# Reading a nanobody's interface with HypA, mutation by mutation

The starting design is a 124-residue nanobody that lays its third binding loop, CDR3, across strands, loops and a helix of HypA, a hydrogenase maturation nickel metallochaperone from Ravarandavirus. All structures and binding changes here come from a computational model, not from measurement.

Target sequence: MIQPETGIADQDLIEFQGYITFDFQDLEQLAGTLEIEKSYAIALAVTLEVAGKCQVDFVAYHKCESGILSEVARNKIGQGFPLLPEICSSCGQEVTRANTEYSFLIKGVKP

Starting nanobody: EVQLVESGGGLVQPGGSLRLSCAASGFNFGDPNNIGWVRRAPGKGEELVARINTVSGSTSYADSVKGRFTISADISKNTAYLQMNSLRVEDTAVYYCAKLMHVGNSDYYALEYWGQGTLVTVSS

Computed backbone of the complex, before any changes:
Amino acid sequence: MIQPETGIADQDLIEFQGYITFDFQDLEQLAGTLEIEKSYAIALAVTLEVAGKCQVDFVAYHKCESGILSEVARNKIGQGFPLLPEICSSCGQEVTRANTEYSFLIKGVKP
Amino acid sequence: EVQLVESGGGLVQPGGSLRLSCAASGFNFGDPNNIGWVRRAPGKGEELVARINTVSGSTSYADSVKGRFTISADISKNTAYLQMNSLRVEDTAVYYCAKLMHVGNSDYYALEYWGQGTLVTVSS
């Protein structure tokens, strides 16, 4: 269950929003850049998404042997783990939890 | 708008060399970015052959090209290069320059943007 953090500082939201681009970014990497905890970054992102300022997705990637992460499933944040297909459409290998990586992605909403 | 424009592909004999270029716009190599070369051979999936962090200079290579290919970046020209030496027939592919997104803590990258690719054909 994912809930917005209560008591989030307005200044933190302003600063965080200033780093969001219109291309998807990895939220954990963004949190590292801002030197904040991943959980707090998720709370900021959810707050901004509720306000219509960004889009936050929970994405599953298959770790292909070719060295590329291939997106195989995606949910909106708060909908839980996306359902995984049996086969990666990019490389044809079986998708398992062991060869799957998950991430939160964020992008700004263009007017 | 992010754009990546590859050039330098062509026909070369086995054992030969080529240098690919990737001119980037819409973002700055002076900011930390991961740029990669991804190839697609006929009937095969994508393979990340080389990656560079544009600021730190950190690189990685697929085992299939290690020792033969060298990736580099020139911040002042906003351009990445792939020097391909000792080319083999199996290196025949369309080569794409890609802006990569590092996902979580993995050693793997997701492709954020690709160029249109440049064809490298290695044939006698």

Numbering is sequential along each chain, without an antibody scheme. The binder's Val103, Tyr108 and Ala110 cover a patch around HypA's Tyr61 and Leu69, while other CDR3 residues hydrogen-bond to the target's Asp23, Asp26, Glu28 and Gln29. The framework meets HypA at Ser66 and Ile68. Every mutation below lies in CDR3.

## Tyrosine 113 to histidine

With histidine here, affinity for HypA is predicted to increase. Both rings rest against the target's Asp23 and hydrogen-bond to it, so the contacts do not explain the gain. This becomes the working design.

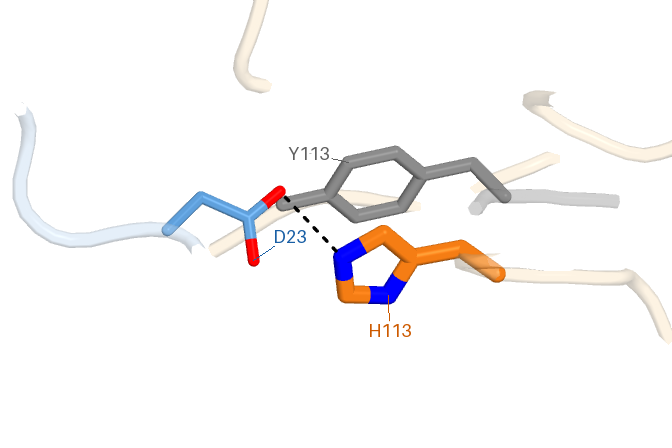
Tyrosine 113 (gray) to histidine (orange), beside the target's Asp23 (blue). These views use one predicted model apiece and draw its polar contacts as dashes; the text counts only contacts that most of the models share.

## Methionine 101 to asparagine, glycine 104 to tyrosine, tyrosine 108 to threonine

All told, this variant is predicted to bind far more weakly. It has no reliable modelled position. Two packing side chains shrink, and a bulky ring replaces a glycine whose backbone bonded to HypA's Asp26 and Gln29. Any of these could be responsible.

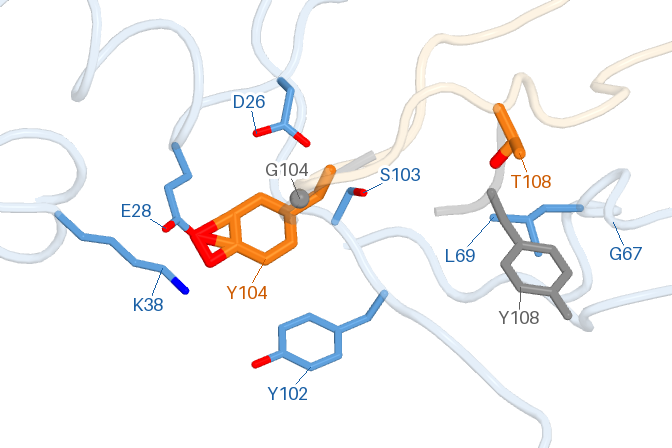
Glycine 104 to tyrosine and tyrosine 108 to threonine, with target residues including Asp26, Glu28, Gly67 and Leu69.

## Tyrosine 109 to leucine

Compared with the working design, the Leu109 binder shows essentially no change in computed affinity. Either residue pairs with HypA's Leu69 backbone to backbone, which may explain the tolerance. Tyrosine stays.

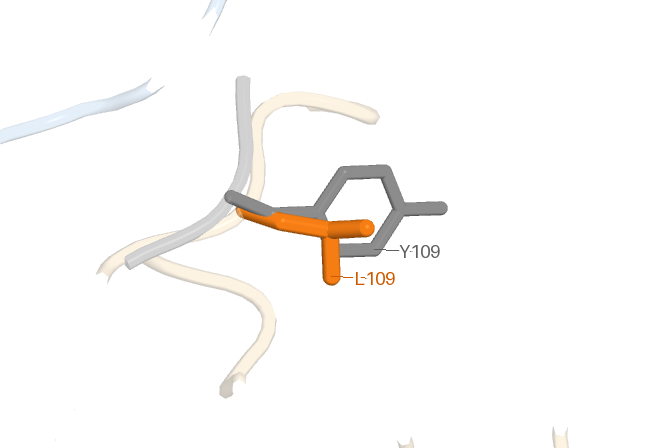
Tyrosine 109 to leucine, with no target residue close enough to draw.

## Serine 106 to tyrosine

This mutation is predicted to destabilize the complex severely. Serine only grazes HypA's Leu69, and the tyrosine variant cannot be placed with confidence, leaving the cause unclear.

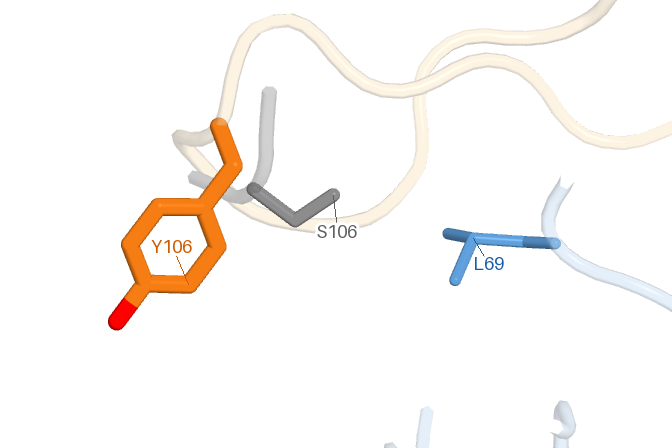
Serine 106 to tyrosine, near the target's Leu69.

## Methionine 101 to arginine

The binder bearing Arg101 underperforms the working design in the predictions. Methionine lies against HypA's Gln25, Asp26 and Leu105. Arginine's placement is uncertain, but its charge may suit a partly nonpolar site poorly.

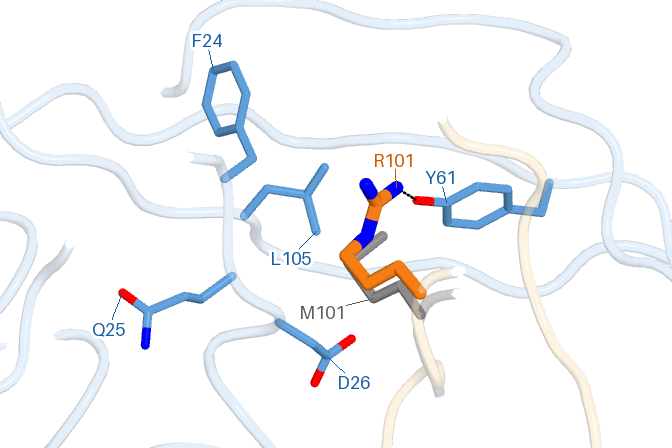
Methionine 101 to arginine, among target residues including Gln25, Asp26 and Leu105.

## Serine 106 to lysine, tyrosine 108 to histidine, tyrosine 109 to phenylalanine

With these mutations, affinity is expected to decrease. The original residues line the target strand around Gly67 and Leu69. No dependable structure emerges for the variant, and the blame cannot be divided.

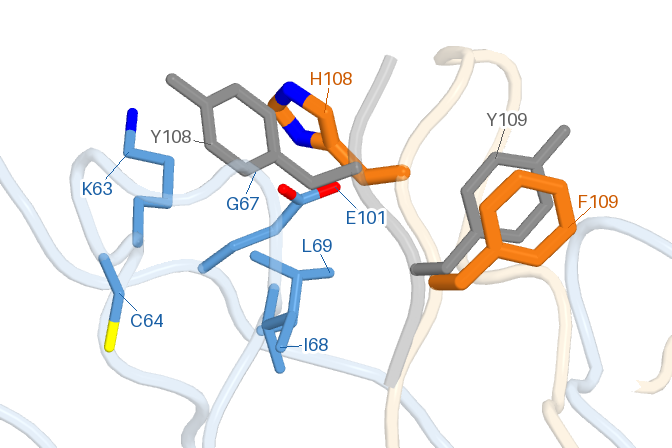
Tyrosine 108 to histidine and tyrosine 109 to phenylalanine, near target residues including Lys63, Gly67 and Leu69.

## Valine 103 to isoleucine, tyrosine 108 to histidine, alanine 110 to valine

Altogether, this variant is predicted to bind far more strongly. Ile103 keeps HypA's Tyr61 and Leu69 and also reaches its Asp26 and Ser103. Val110 adds the target's Leu69 to an existing Tyr61 contact. His108 packs more widely and hydrogen-bonds to the backbone of HypA's Cys64.

Nearby, the binder's Ser106 gains a hydrogen bond to target Glu101, and its Asp107 a salt bridge to target Lys63, though some framework contacts disappear. Slightly larger aliphatic groups plausibly fill the hydrophobic patch better, but this comparison credits no single mutation. All three enter the working design.

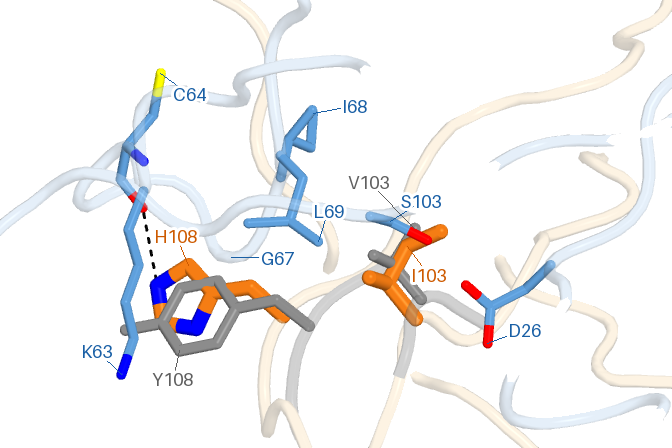
Valine 103 to isoleucine and tyrosine 108 to histidine, with target residues including Asp26, Cys64, Leu69 and Ser103.

## Leucine 111 to tryptophan

Against the new working design, the Trp111 binder shows a large loss of predicted affinity. Both side chains lean on HypA's Ile68. The indole may be too bulky, although the contacts reveal no clear defect.

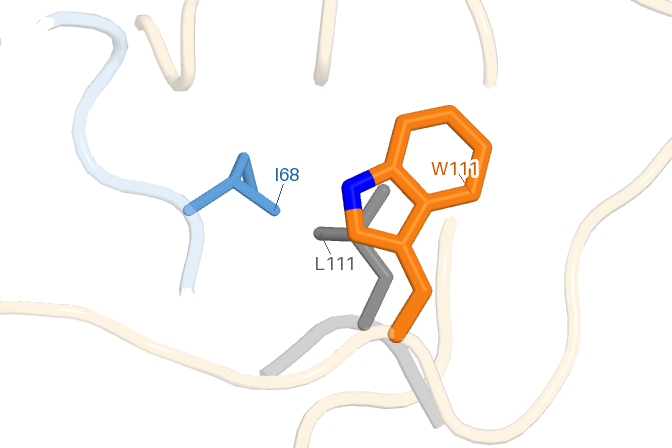
Leucine 111 to tryptophan, beside the target's Ile68.

## Aspartate 107 to asparagine

Asparagine here destabilizes the modelled complex. The salt bridge to HypA's Lys63 gives way to a faint contact with its Gly67. Since the side chains are similar in size, the missing charge is the likely cause.

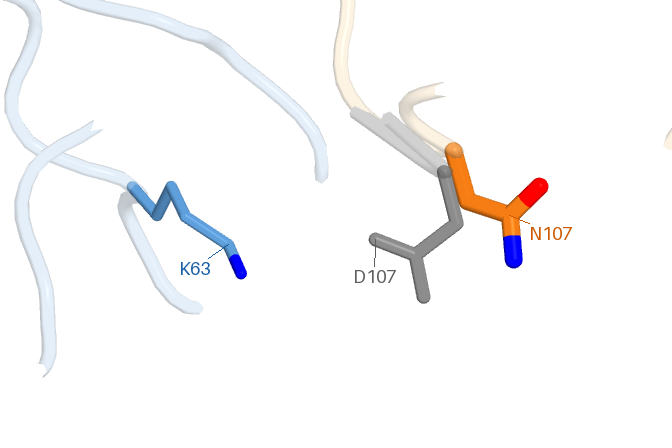
Aspartate 107 to asparagine, near the target's Lys63.

## Glutamate 112 to glutamine

The binder bearing Gln112 is predicted to outperform the working design. Glutamate hardly meets HypA's Phe24, whereas glutamine hydrogen-bonds to its backbone, probably because an amide can donate a hydrogen bond and a carboxylate cannot. The binder's His113 also regains its bond to target Asp23. Glutamine is carried forward.

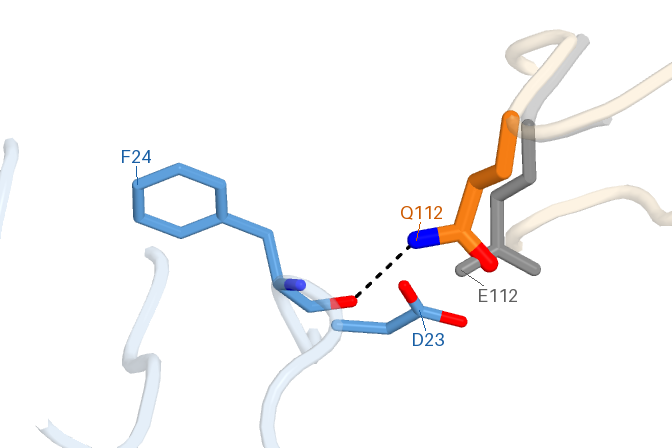
Glutamate 112 to glutamine, beside the target's Asp23 and Phe24.

## Valine 110 to isoleucine

With isoleucine here, affinity is expected to fall. The longer side chain additionally reaches HypA's Phe24, but the binder's Gly104 loses its backbone bonds to target Asp26 and Gln29. The extra carbon may nudge the loop out of place.

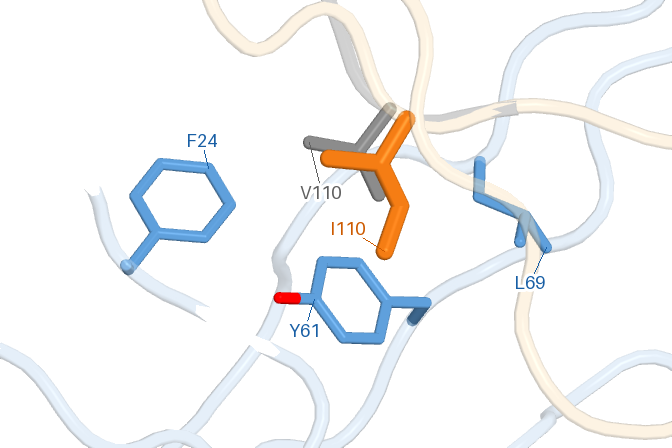
Valine 110 to isoleucine, among the target's Phe24, Tyr61 and Leu69.

## Histidine 113 to arginine

Overall, the Arg113 variant binds far more weakly in the model. It forms a salt bridge with HypA's Asp23 but gives up histidine's packing there, and the binder's Ser106 lets go of target Glu101. A compact fit seems to matter more here than opposite charge.

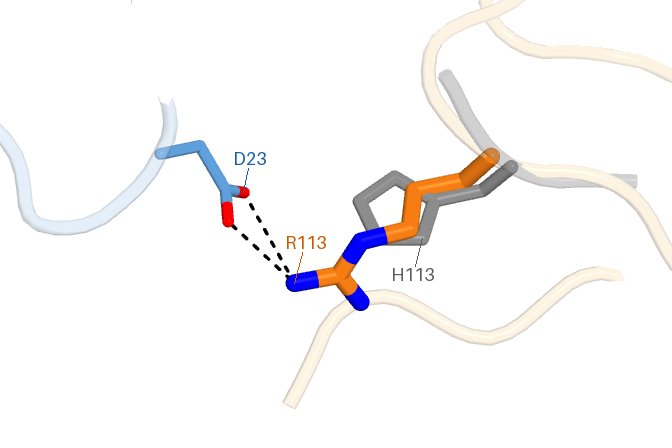
Histidine 113 to arginine, beside the target's Asp23.

## Serine 106 to tyrosine, in the updated loop

Relative to the working design, the Tyr106 binder shows a steep drop in computed affinity. Tyrosine keeps serine's hydrogen bond to HypA's Glu101 and adds packing, but the binder's neighbouring Asp107 loses its salt bridge. Accommodating the ring may disturb that pairing.

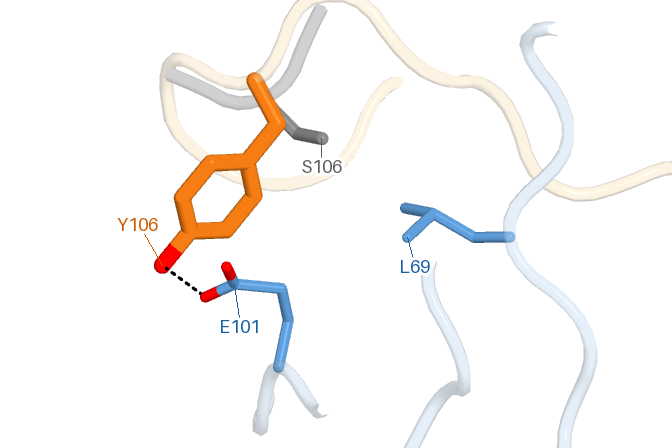
Serine 106 to tyrosine, with the target's Leu69 and Glu101.

## Histidine 108 to tyrosine

Restoring tyrosine is predicted to destabilize the complex greatly. It touches HypA's Lys63, Gly67, Ile68 and Leu69 as histidine does, but misses the Cys64 backbone bond. The binder's Ser106 and Asp107 lose their polar links too. This reversal isolates His108 as important in the current loop, perhaps because it positions its neighbours.

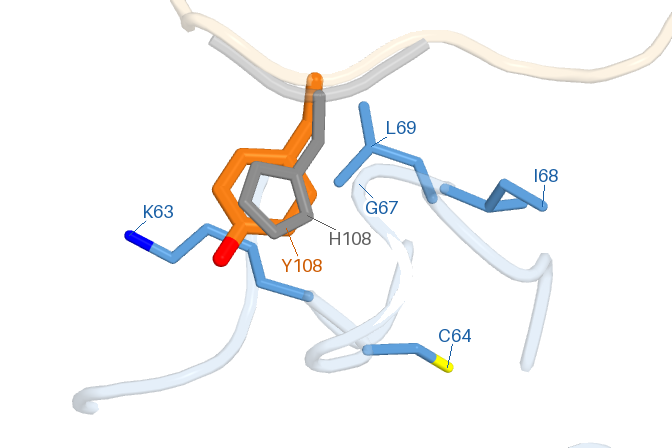
Histidine 108 to tyrosine, with the target's Lys63, Cys64, Gly67, Ile68 and Leu69.

## Methionine 101 to asparagine, serine 106 to aspartate, glutamine 112 to tyrosine

This binder falls far behind the working design in predicted binding. Its arrangement on HypA is unresolved. Possible causes include reduced packing on the target's Leu105, repulsion from its Glu101 and loss of the bond to its Phe24.

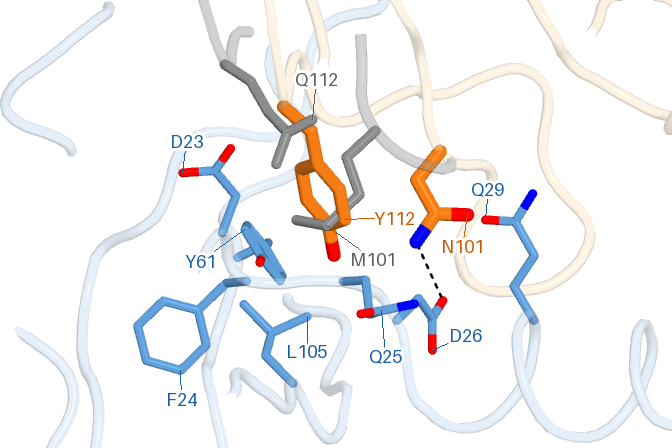
Glutamine 112 to tyrosine and methionine 101 to asparagine, near target residues including Phe24, Gln25 and Leu105.

## Histidine 102 to glutamine, isoleucine 103 to proline, aspartate 107 to proline

With these mutations, affinity is predicted to drop sharply. Gln102 still bonds to HypA's Gln29, but Pro103 no longer reaches target Asp26 or Ser103, and Pro107 makes no lasting contact. The binder's His108 also loses its bond to target Cys64. The rigid prolines may reshape the loop, though their effects are not separated.

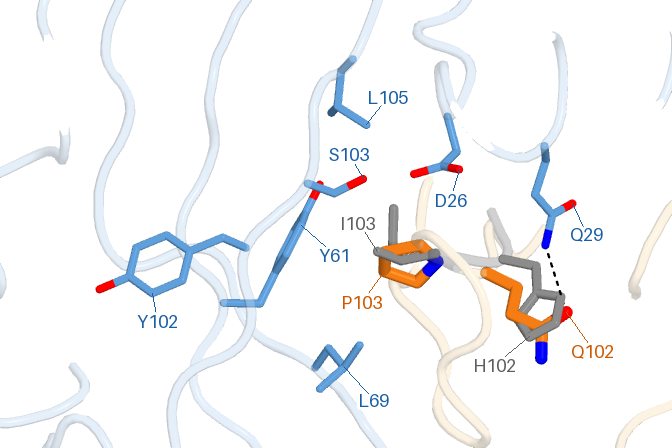
Isoleucine 103 to proline and histidine 102 to glutamine, with target residues including Asp26, Gln29, Tyr61 and Leu69.

## Aspartate 107 to tyrosine

All told, the Tyr107 variant is computed to bind far more weakly. Tyrosine merely brushes HypA's Gly67, the salt bridge to its Lys63 is gone, and the binder's Ser106 loses its hydrogen bond. Added bulk probably compounds the charge loss seen with asparagine.

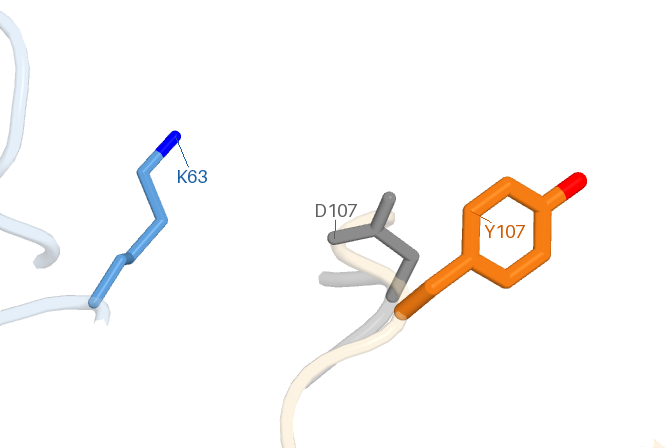
Aspartate 107 to tyrosine, near the target's Lys63.

## What HypA wants from a binder

The best design in the series carries Ile103, His108, Val110, Gln112 and His113. It is predicted to bind far better than the start, with a confidently modelled interface.

Final nanobody: EVQLVESGGGLVQPGGSLRLSCAASGFNFGDPNNIGWVRRAPGKGEELVARINTVSGSTSYADSVKGRFTISADISKNTAYLQMNSLRVEDTAVYYCAKLMHIGNSDHYVLQHWGQGTLVTVSS

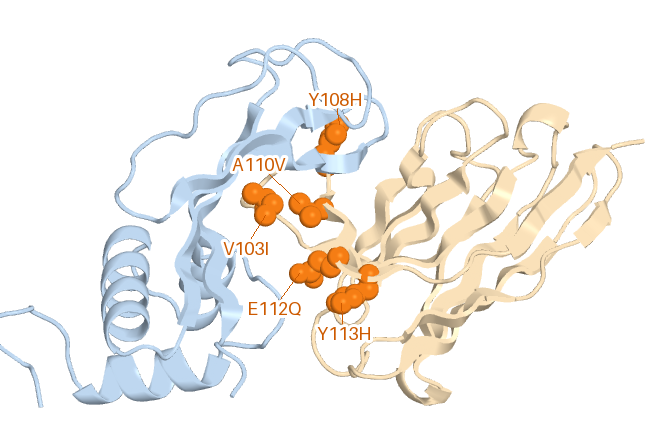
The final complex, with HypA in pale blue, the nanobody in pale orange and side chains that differ from the start as orange spheres.

The predictions favor closely sized aliphatic side chains over HypA's Tyr61 and Leu69: isoleucine at binder position 103 and valine at 110, which arrived together with His108. The binder's Met101 and Leu111 extend the packing to target Leu105 and Ile68, respectively.

Around that patch, they favor specific polar partners: a small hydroxyl at binder position 106 for HypA's Glu101, a negative charge at 107 for its Lys63, histidine at 108 for its Cys64 backbone, an amide at 112 for its Phe24 backbone and histidine at 113 for its Asp23. The binder's Lys99 also pairs with that aspartate, and its His102 bonds to target Gln29. Backbone bonds from the binder's Leu48, Gly104 and Tyr109 complete the interface, with leucine tolerated at 109.

The predictions disfavor large aromatics at binder positions 106, 107 and 111, tyrosine at 108, arginine at 101 or 113, and even one extra carbon at 110. On this surface, they favor preserving the loop's existing hydrogen bonds and salt bridges over adding a contact at their expense.